The starting design is a helical minibinder of 83 residues, set against the RlfB protein mainly through its third helix.

Target sequence: MFSETINFESCCQSDEIVEFLYSIFKNDFIDTSCHLANTIYIDPIAKDKRNEKEKIFWHIITKDNAKSEKRELDKNRASRIKWIKKMILNHNHHKIKLFYHYENRQKVVRLYLWAYDENFIVIIQKLGKSSSHLVTSFYIDKHYNKNIYETRYQNYLSKKDINLEKCEWF

Starting design: MSADEEAEAVWNEFNRVAAEYRRLAAELGTSSPADPALADLFQRGARLLRRGERVLDDEQEFDHIYDLAVQTFGDEATQRIVQ

Here is the predicted structure of the unmutated complex.
């Protein structure tokens, strides 16, 4: 399931790297469809584009730089782009922790798929009964962040959080 | 200082302020940020939350501090800090 990460050795940010990554994104989410649990479509939001590529594509390969106010390529995210669809299609896999979390800032419930040994997370938000979109995906590079996601996972499993009552999409 | 080091520093300092706030609030029998005895800790936490919004490179890292701020100061007070 977790294939080798893409090797960017000797690469700097370039149009070639971006076009290669986009060919993968396009194949996984545009030229073929992706459904969570065979029922919930992962919409790439094709009308929302920057430089002729979907905003979510840019989001999953880049990370904000607070000083420049620009998003820059993040090799940890970008090297794992093939994992996103695989994790969605294999959400029941024993290496994936699936949980819901109530986002206090956005006031919505989101679905998390966490490959916990691989330090990679996919976050999905529902749009309708049978549609959703990818919010983000990222690599957990700080150890203290793993404790946060473990706590969110345990909170979901407890079934005691009123904000998560009847939250499951499937 | 790298972006990762700054992010970790903001996270650690906010956790320390939040823990002090909760401890003092329990001693005082109030968690209101309007209470004069809590005001300094609240203003320190507010500055750290605003700094986190500016310097954390990923929405998810900011949301971690935001969640803790809600747990510490309450949802309404936290919303006012960031807007």
């Amino acid at each position: 399931m977790f294939s080798e990460t893409i090797n960017f050795e000797s690469c700097c940010q370039s149009d070639e790297i971006v076009e290669f990554l986009y060919s993968i994104f396009k194949n996984d989410f545009i030229d073929t469809s992706c459904h969570l649990a065979n029922t919930i479509y992962i919409d790439p939001i094709a009308k929302d584009k920057r430089n002729e590529k979907e905003k979510i594509f840019w989001h999953i390969i880049t990370k904000d730089n607070a000083k420049s106010e620009k998003r820059e390529l993040d090799k940890n995210r970008a090297s794992r782009i093939k994992w996103i669809k695989k994790m969605i299609l294999n959400h029941n896999h024993h290496k994936i922790k699936l949980f819901y979390h109530y986002e206090n800032r956005q006031k919505v419930v989101r679905l998390y798929l966490w490959a916990y040994d691989e330090n990679f997370i996919v976050i999905i938000q529902k749009l309708g009964k049978s549609s959703s979109h990818l919010v983000t995906s990222f690599y957990i590079d700080k150890h203290y962040n793993k404790n946060i996601y473990e706590t969110r996972y345990q909170n979901y499993l407890s079934k005691k959080d009123i904000n998560l009552e009847k939250c499951e999409w499937f | 200082m790298s972006a990762d080091e700054e992010a970790e520093a903001v996270w650690n300092e906010f956790n320390r302020v939040a823990a002090e706030y909760r401890r003092l609030a329990a001693e005082l029998g109030t968690s209101s940020p309007a209470d004069p005895a809590l005001a300094d800790l609240f203003q320190r936490g507010a500055r750290l939350l605003r700094r986190g919004e500016r310097v954390l490179d990923d929405e998810q890292e900011f949301d971690h501090i935001y969640d803790l701020a809600v747990q510490t100061f309450g949802d309404e007070a936290t919303q006012r800090i960031v807007q």

All structures and effects on binding described here are computed, and none is measured.

Along helix 3, the binder's Q60 rests on target T136 and F138, while H64 meets the target helix bearing N145, I148 and Y149. Binder F62, Y66 and V70 cover the target loop at N104 and R105. From helix 1, W11 lies against target Y144 and I148. Acidic binder residues, including D58, E59, E61 and D67, pair with the site's many lysines and arginines. Each candidate is made from the working design, the best so far, and compared with it.

The first candidate carries R54V and H64I. R54 only grazes target A66, while H64 lies against target I148 and Y149 and hydrogen-bonds to N145 and Y149. Predicted affinity decreases. The model cannot place this binder reliably, so its new contacts are unknown. Either mutation could be responsible: isoleucine gives up the histidine's hydrogen bonds, and valine suits a helix less well than arginine.

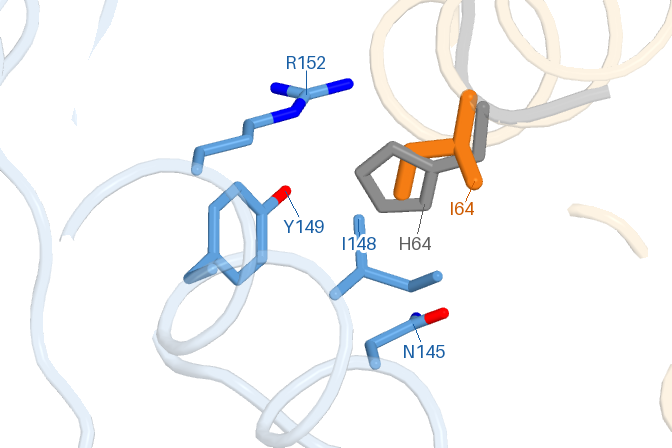
H64I near target N145, I148 and Y149, with the old side chain gray, the new one orange and target residues blue. These views use one predicted model apiece and draw its polar contacts as dashes; some don't hold up in repeat predictions, and the text doesn't count them.

Next come Q60W and D67Q. Q60 sits on target T136 and F138, and D67 hydrogen-bonds to target H101 and N104 while forming a salt bridge with R152. This is a much poorer predicted binder, with no dependable pose. Glutamine cannot keep the charge pairing, and tryptophan may be too large for the space beside F138.

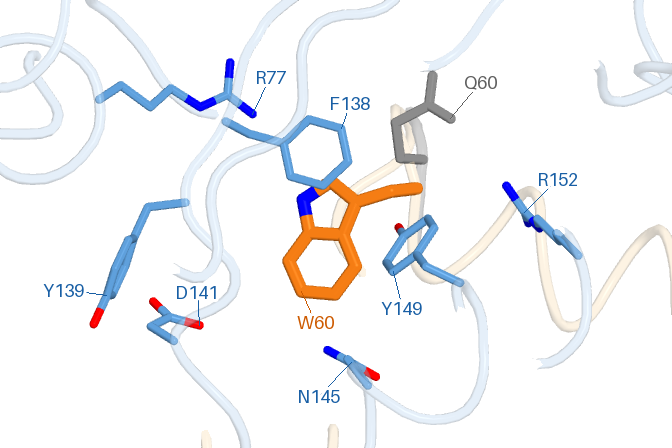
Q60W among target F138, Y139, N145 and Y149.

E61Q and Y66R alter a glutamate that pairs with target K142, close to D141, and a tyrosine that covers target N104 and R105. The candidate is far inferior by the score. Its placement is uncertain, but trading a ring for a positive charge beside R105 plausibly brings repulsion, on top of the lost salt bridge.

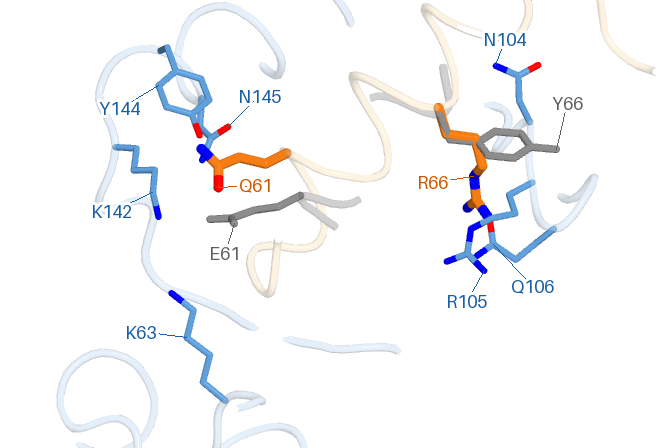
E61Q and Y66R laid onto the earlier design's pose, near target N104, R105 and K142.

W11F shrinks the ring lying on target Y144 and I148, and D58E lengthens the acid paired with target R77. Predicted affinity is about unchanged, and the working design stays. F11 touches the same two residues, E58 pairs with target R105 instead, and binder E61 gains a hydrogen bond to target Y144. Both mutations preserve the original chemistry, which probably explains the tie.

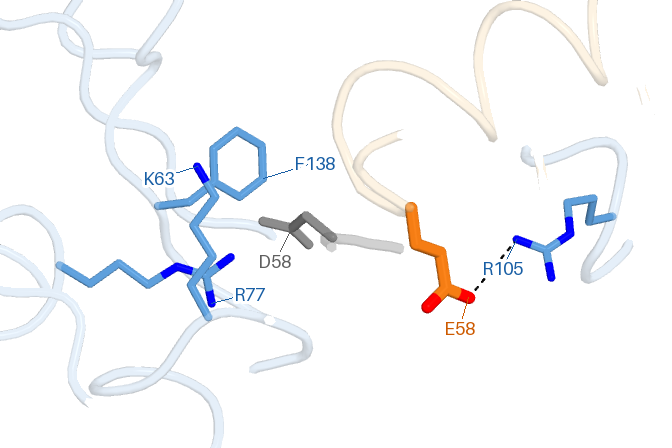
D58E with target K63, R77, R105 and F138.

Another candidate combines Q60V, at the contact with target T136 and F138, with D63R, at an aspartate that bridges to target R105 but sits near the like-charged E103. It is less likely to bind, by the model, and no clear pose emerges. Arginine might suit E103 yet repel R105, and valine may be too short to fill the glutamine's place.

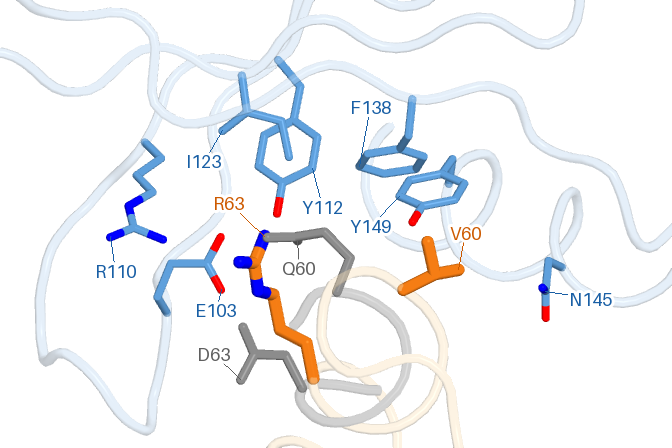
Q60V and D63R near target E103, R110, I123 and F138.

D57N changes a loop residue whose backbone hydrogen-bonds to that of target D64, and Y66N replaces the ring over target N104 and R105. Predicted affinity decreases sharply, leaving no trustworthy structure. A backbone bond need not depend on the side chain, so the missing ring is the likelier cause.

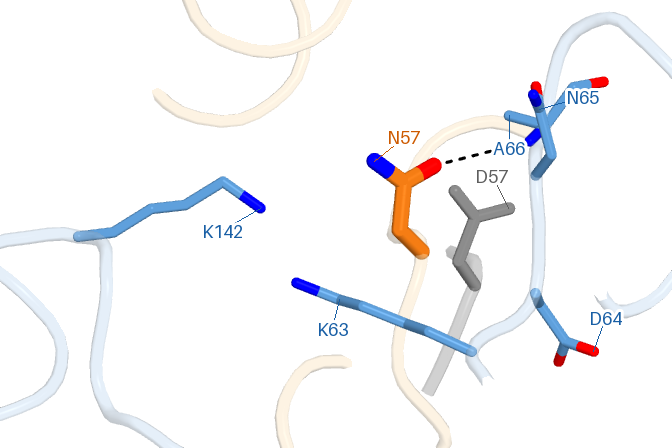
D57N beside target K63, D64, N65 and A66.

A7W and E59W introduce two tryptophans. A7 lightly brushes target K142 and Y144, and E59 forms a salt bridge with target R105. The result is a poorer predicted binder whose position is unresolved. Losing an acid at this basic site may be costly, though either large ring could also crowd the interface.

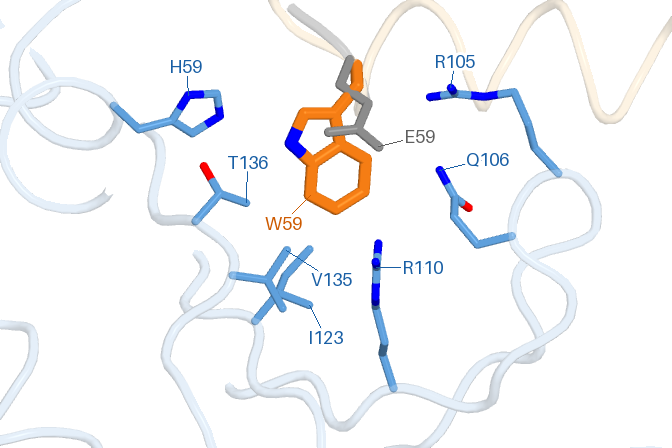
E59W among target H59, R105, R110 and V135.

A7Y enlarges the same alanine near target K142 and Y144, while D63K reverses the charge that pairs with target R105. By the score, this candidate is far inferior, and its contacts cannot be read with confidence. Both candidates with a positive residue at position 63 have now lost ground, which suggests repulsion from R105 without isolating it.

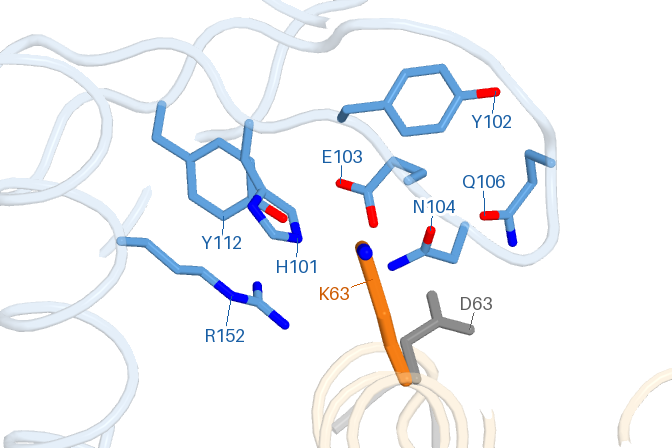
D63K laid onto the earlier design's pose, near target E103, N104 and Q106.

D57K and D63Y replace two aspartates, one with a backbone bond to target D64 and the other near target E103 and R105. The candidate is about level by the score and is not kept. K57 lies against target D64 and A66, and Y63 rests on and hydrogen-bonds to target Q106. Binder D58 and E59 lose their salt bridges, while binder E53 gains one with R105. Gains and losses seem to cancel, and position 63 apparently need not be acidic.

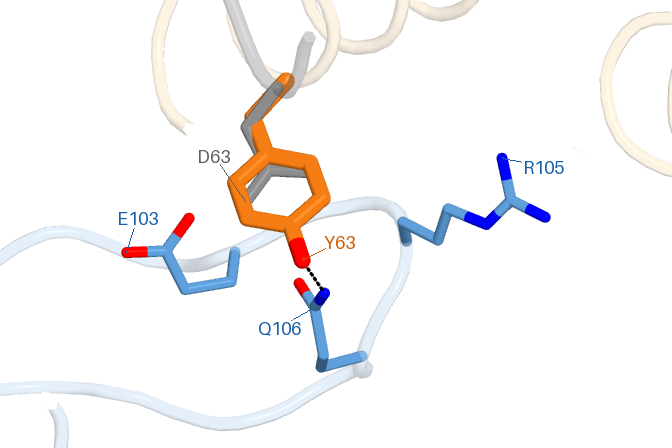
D63Y beside target E103, R105 and Q106.

F62L replaces the ring resting on target R105, and D67N neutralizes the acid that engages target H101, N104 and R152. The model finds this candidate much less likely to bind and gives it no settled pose. Asparagine has nearly the shape of aspartate, so this result and the one with D67Q hint that the charge matters, although losing the phenylalanine may contribute.

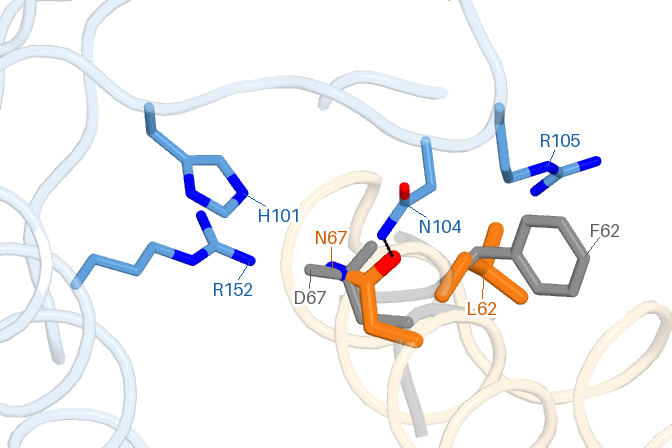
D67N and F62L with target H101, N104, R105 and R152.

D57N returns, now with Y66E, again altering the residue bonded to the backbone of target D64 and the ring on target N104 and R105. Predicted affinity decreases greatly, and the binding geometry is unclear. Even an acid, which could in principle pair with R105, seems no substitute for the tyrosine's broad surface, though D57N may share the blame.

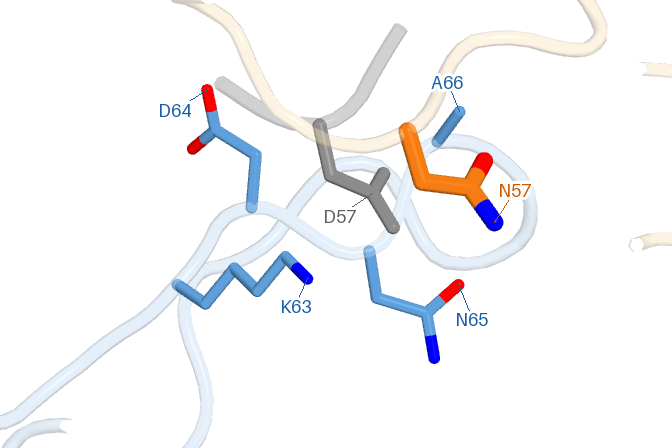
D57N next to target K63, D64, N65 and A66.

R54I and E61Y replace an arginine at the fringe of target A66 and the glutamate paired with target K142. This candidate is inferior by the score, with no reliable placement. The lost salt bridge is one possible reason. Another is that isoleucine, like the valine tried earlier, puts a branched, nonpolar side chain where helix 2 may prefer arginine.

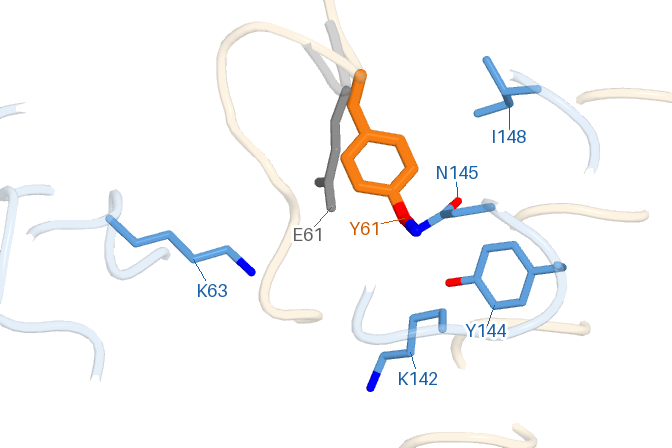
E61Y near target K63, K142, Y144 and N145.

A7Y and D58E are now tried together, at the alanine that skims target K142 and Y144 and the aspartate paired with target R77. Predicted affinity increases, and both mutations enter the working design. Y7 lies against K142 and Y144 and hydrogen-bonds to target N145, whereas E58 has no consistent partner. The tyrosine probably supplies the gain by filling unused space, which would also point to D63K as the trouble in its earlier pairing.

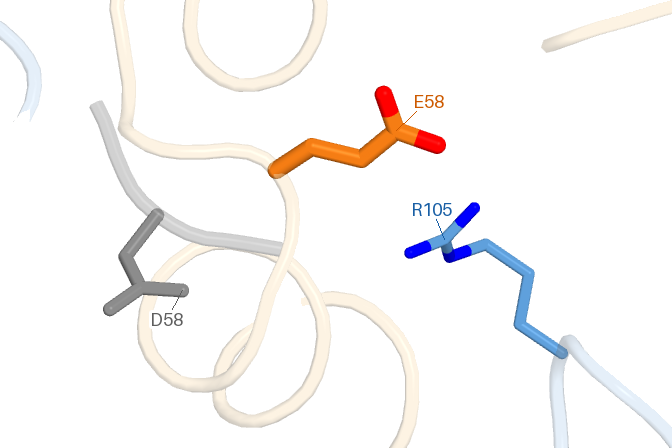
D58E near target R105, with the old binder laid onto the new pose.

The following candidate adds A3D and D63N. A3 scarcely reaches target D64 and A66. In the working design, D63 pairs with target R105 and hydrogen-bonds to Q106, but remains close to the acidic E103. This is a better predicted binder, and it becomes the working design. N63 keeps the bond to Q106, and D3 only brushes D64. Binder E53 and E59 gain salt bridges with target R105 and R110 respectively, while binder D4 and Y7 lose contacts with target K142. Relief of the repulsion from E103 is a plausible reason, though the effect of A3D cannot be separated.

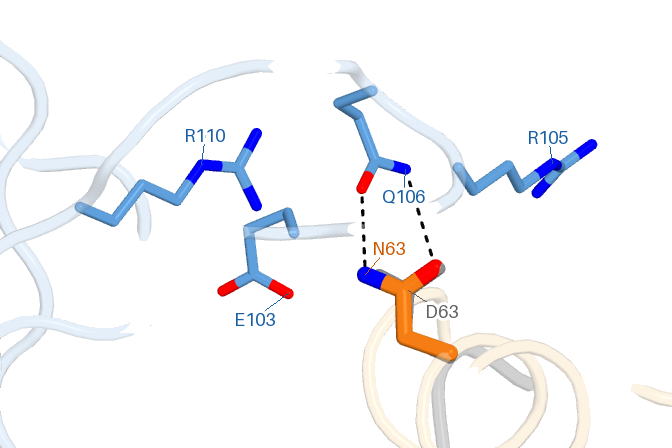
D63N with target E103, R105, Q106 and R110.

E58R and F62N come next. In the current working design, E58 lies against target K63, hydrogen-bonds to the backbone of D64, and bridges to R71 and R77. F62 still rests on target R105. The candidate is far less likely to bind, by the model, which finds no convincing pose. An arginine facing two target arginines should be repelled, and asparagine offers R105 much less surface than a ring.

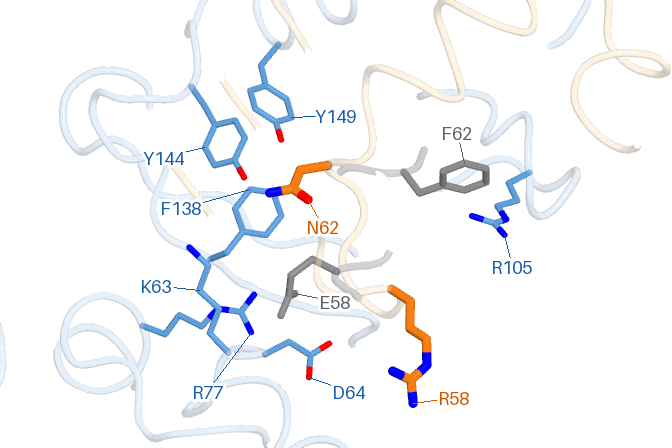
E58R and F62N near target K63, D64, R77 and R105.

E58D shortens the acid held by target K63, D64, R71 and R77. E59Q neutralizes its neighbor, which hydrogen-bonds to target Q106 and pairs with R110. Predicted affinity decreases steeply. D58 retains only the bridge to R77, and Q59 makes just a hydrogen bond to R110, although binder D4 regains target K142. Since aspartate and glutamate seemed interchangeable at position 58 earlier, either the longer reach matters in this arrangement or the lost charge at 59 dominates.

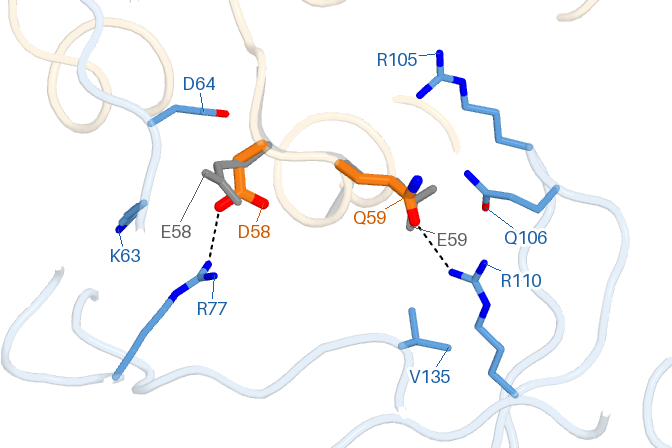
E58D and E59Q with target K63, D64, R77, Q106 and R110.

W11F and H64I change two residues that share target I148, with W11 also touching target Y144 and H64 hydrogen-bonding to target Y149. The candidate is superior by the score and becomes the working design. F11 keeps both of the tryptophan's contacts, I64 sits against I148 without the hydrogen bond, and binder N63 gains a hydrogen bond to target E103. Binder Q60 loses a contact with target I123. The two nonpolar side chains may fit well together around I148. Neither mutation brought a gain in its earlier pairing, so the benefit may depend on the combination or on the intervening changes, and the contacts do not settle which.

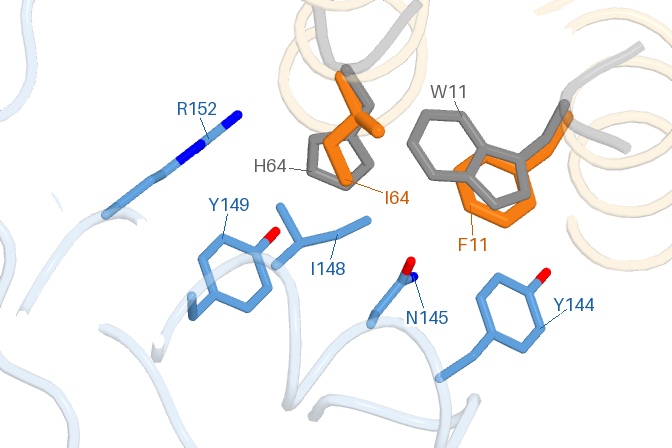
H64I and W11F against target Y144, N145, I148 and Y149.

This candidate is the best overall and a far better predicted binder than the starting design. It carries A3D, A7Y, W11F, D58E, D63N and H64I, and its interface is modelled with confidence.

Final design: MSDDEEYEAVFNEFNRVAAEYRRLAAELGTSSPADPALADLFQRGARLLRRGERVLDEEQEFNIIYDLAVQTFGDEATQRIVQ

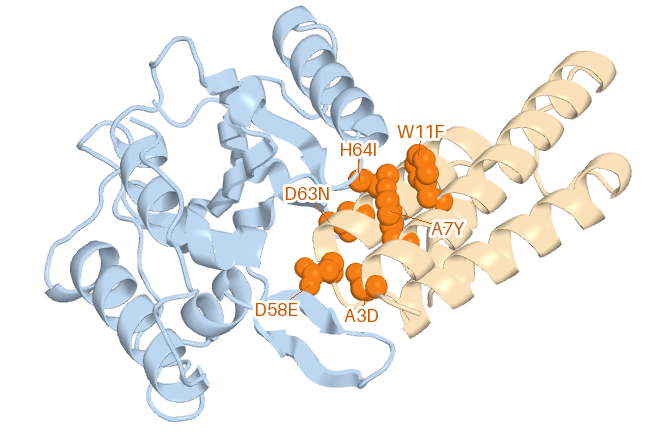
The whole final complex, with the target pale blue, the binder pale orange and the side chains that differ from the start as orange spheres.

Against RlfB, the predictions favor a binder that meets the site's positive charges with well-placed acids. These are glutamate at 58 for target R71 and R77, glutamate at 59 for R110, and aspartate at 67 for R152, H101 and N104. Binder E53 and D75 add pairings with target R105 and K107. At position 63, near the acidic target E103, the preference is for a neutral hydrogen-bonding residue such as asparagine.

The predictions also favor covering two surfaces. The target loop at N104 and R105 takes the aromatic rings of binder F62 and Y66. The target helix at Y144, N145 and I148 takes a tyrosine at 7, which both makes close contact and hydrogen-bonds, along with phenylalanine at 11 and isoleucine at 64.

Because mutations come in pairs, each single-position preference is an inference. With that limit, the predictions argue against positive charge at 58, 63 or 66, against removing the acids at 59, 61 or 67, against giving up the rings at 62 and 66, and against replacing Q60 or R54 with a nonpolar side chain.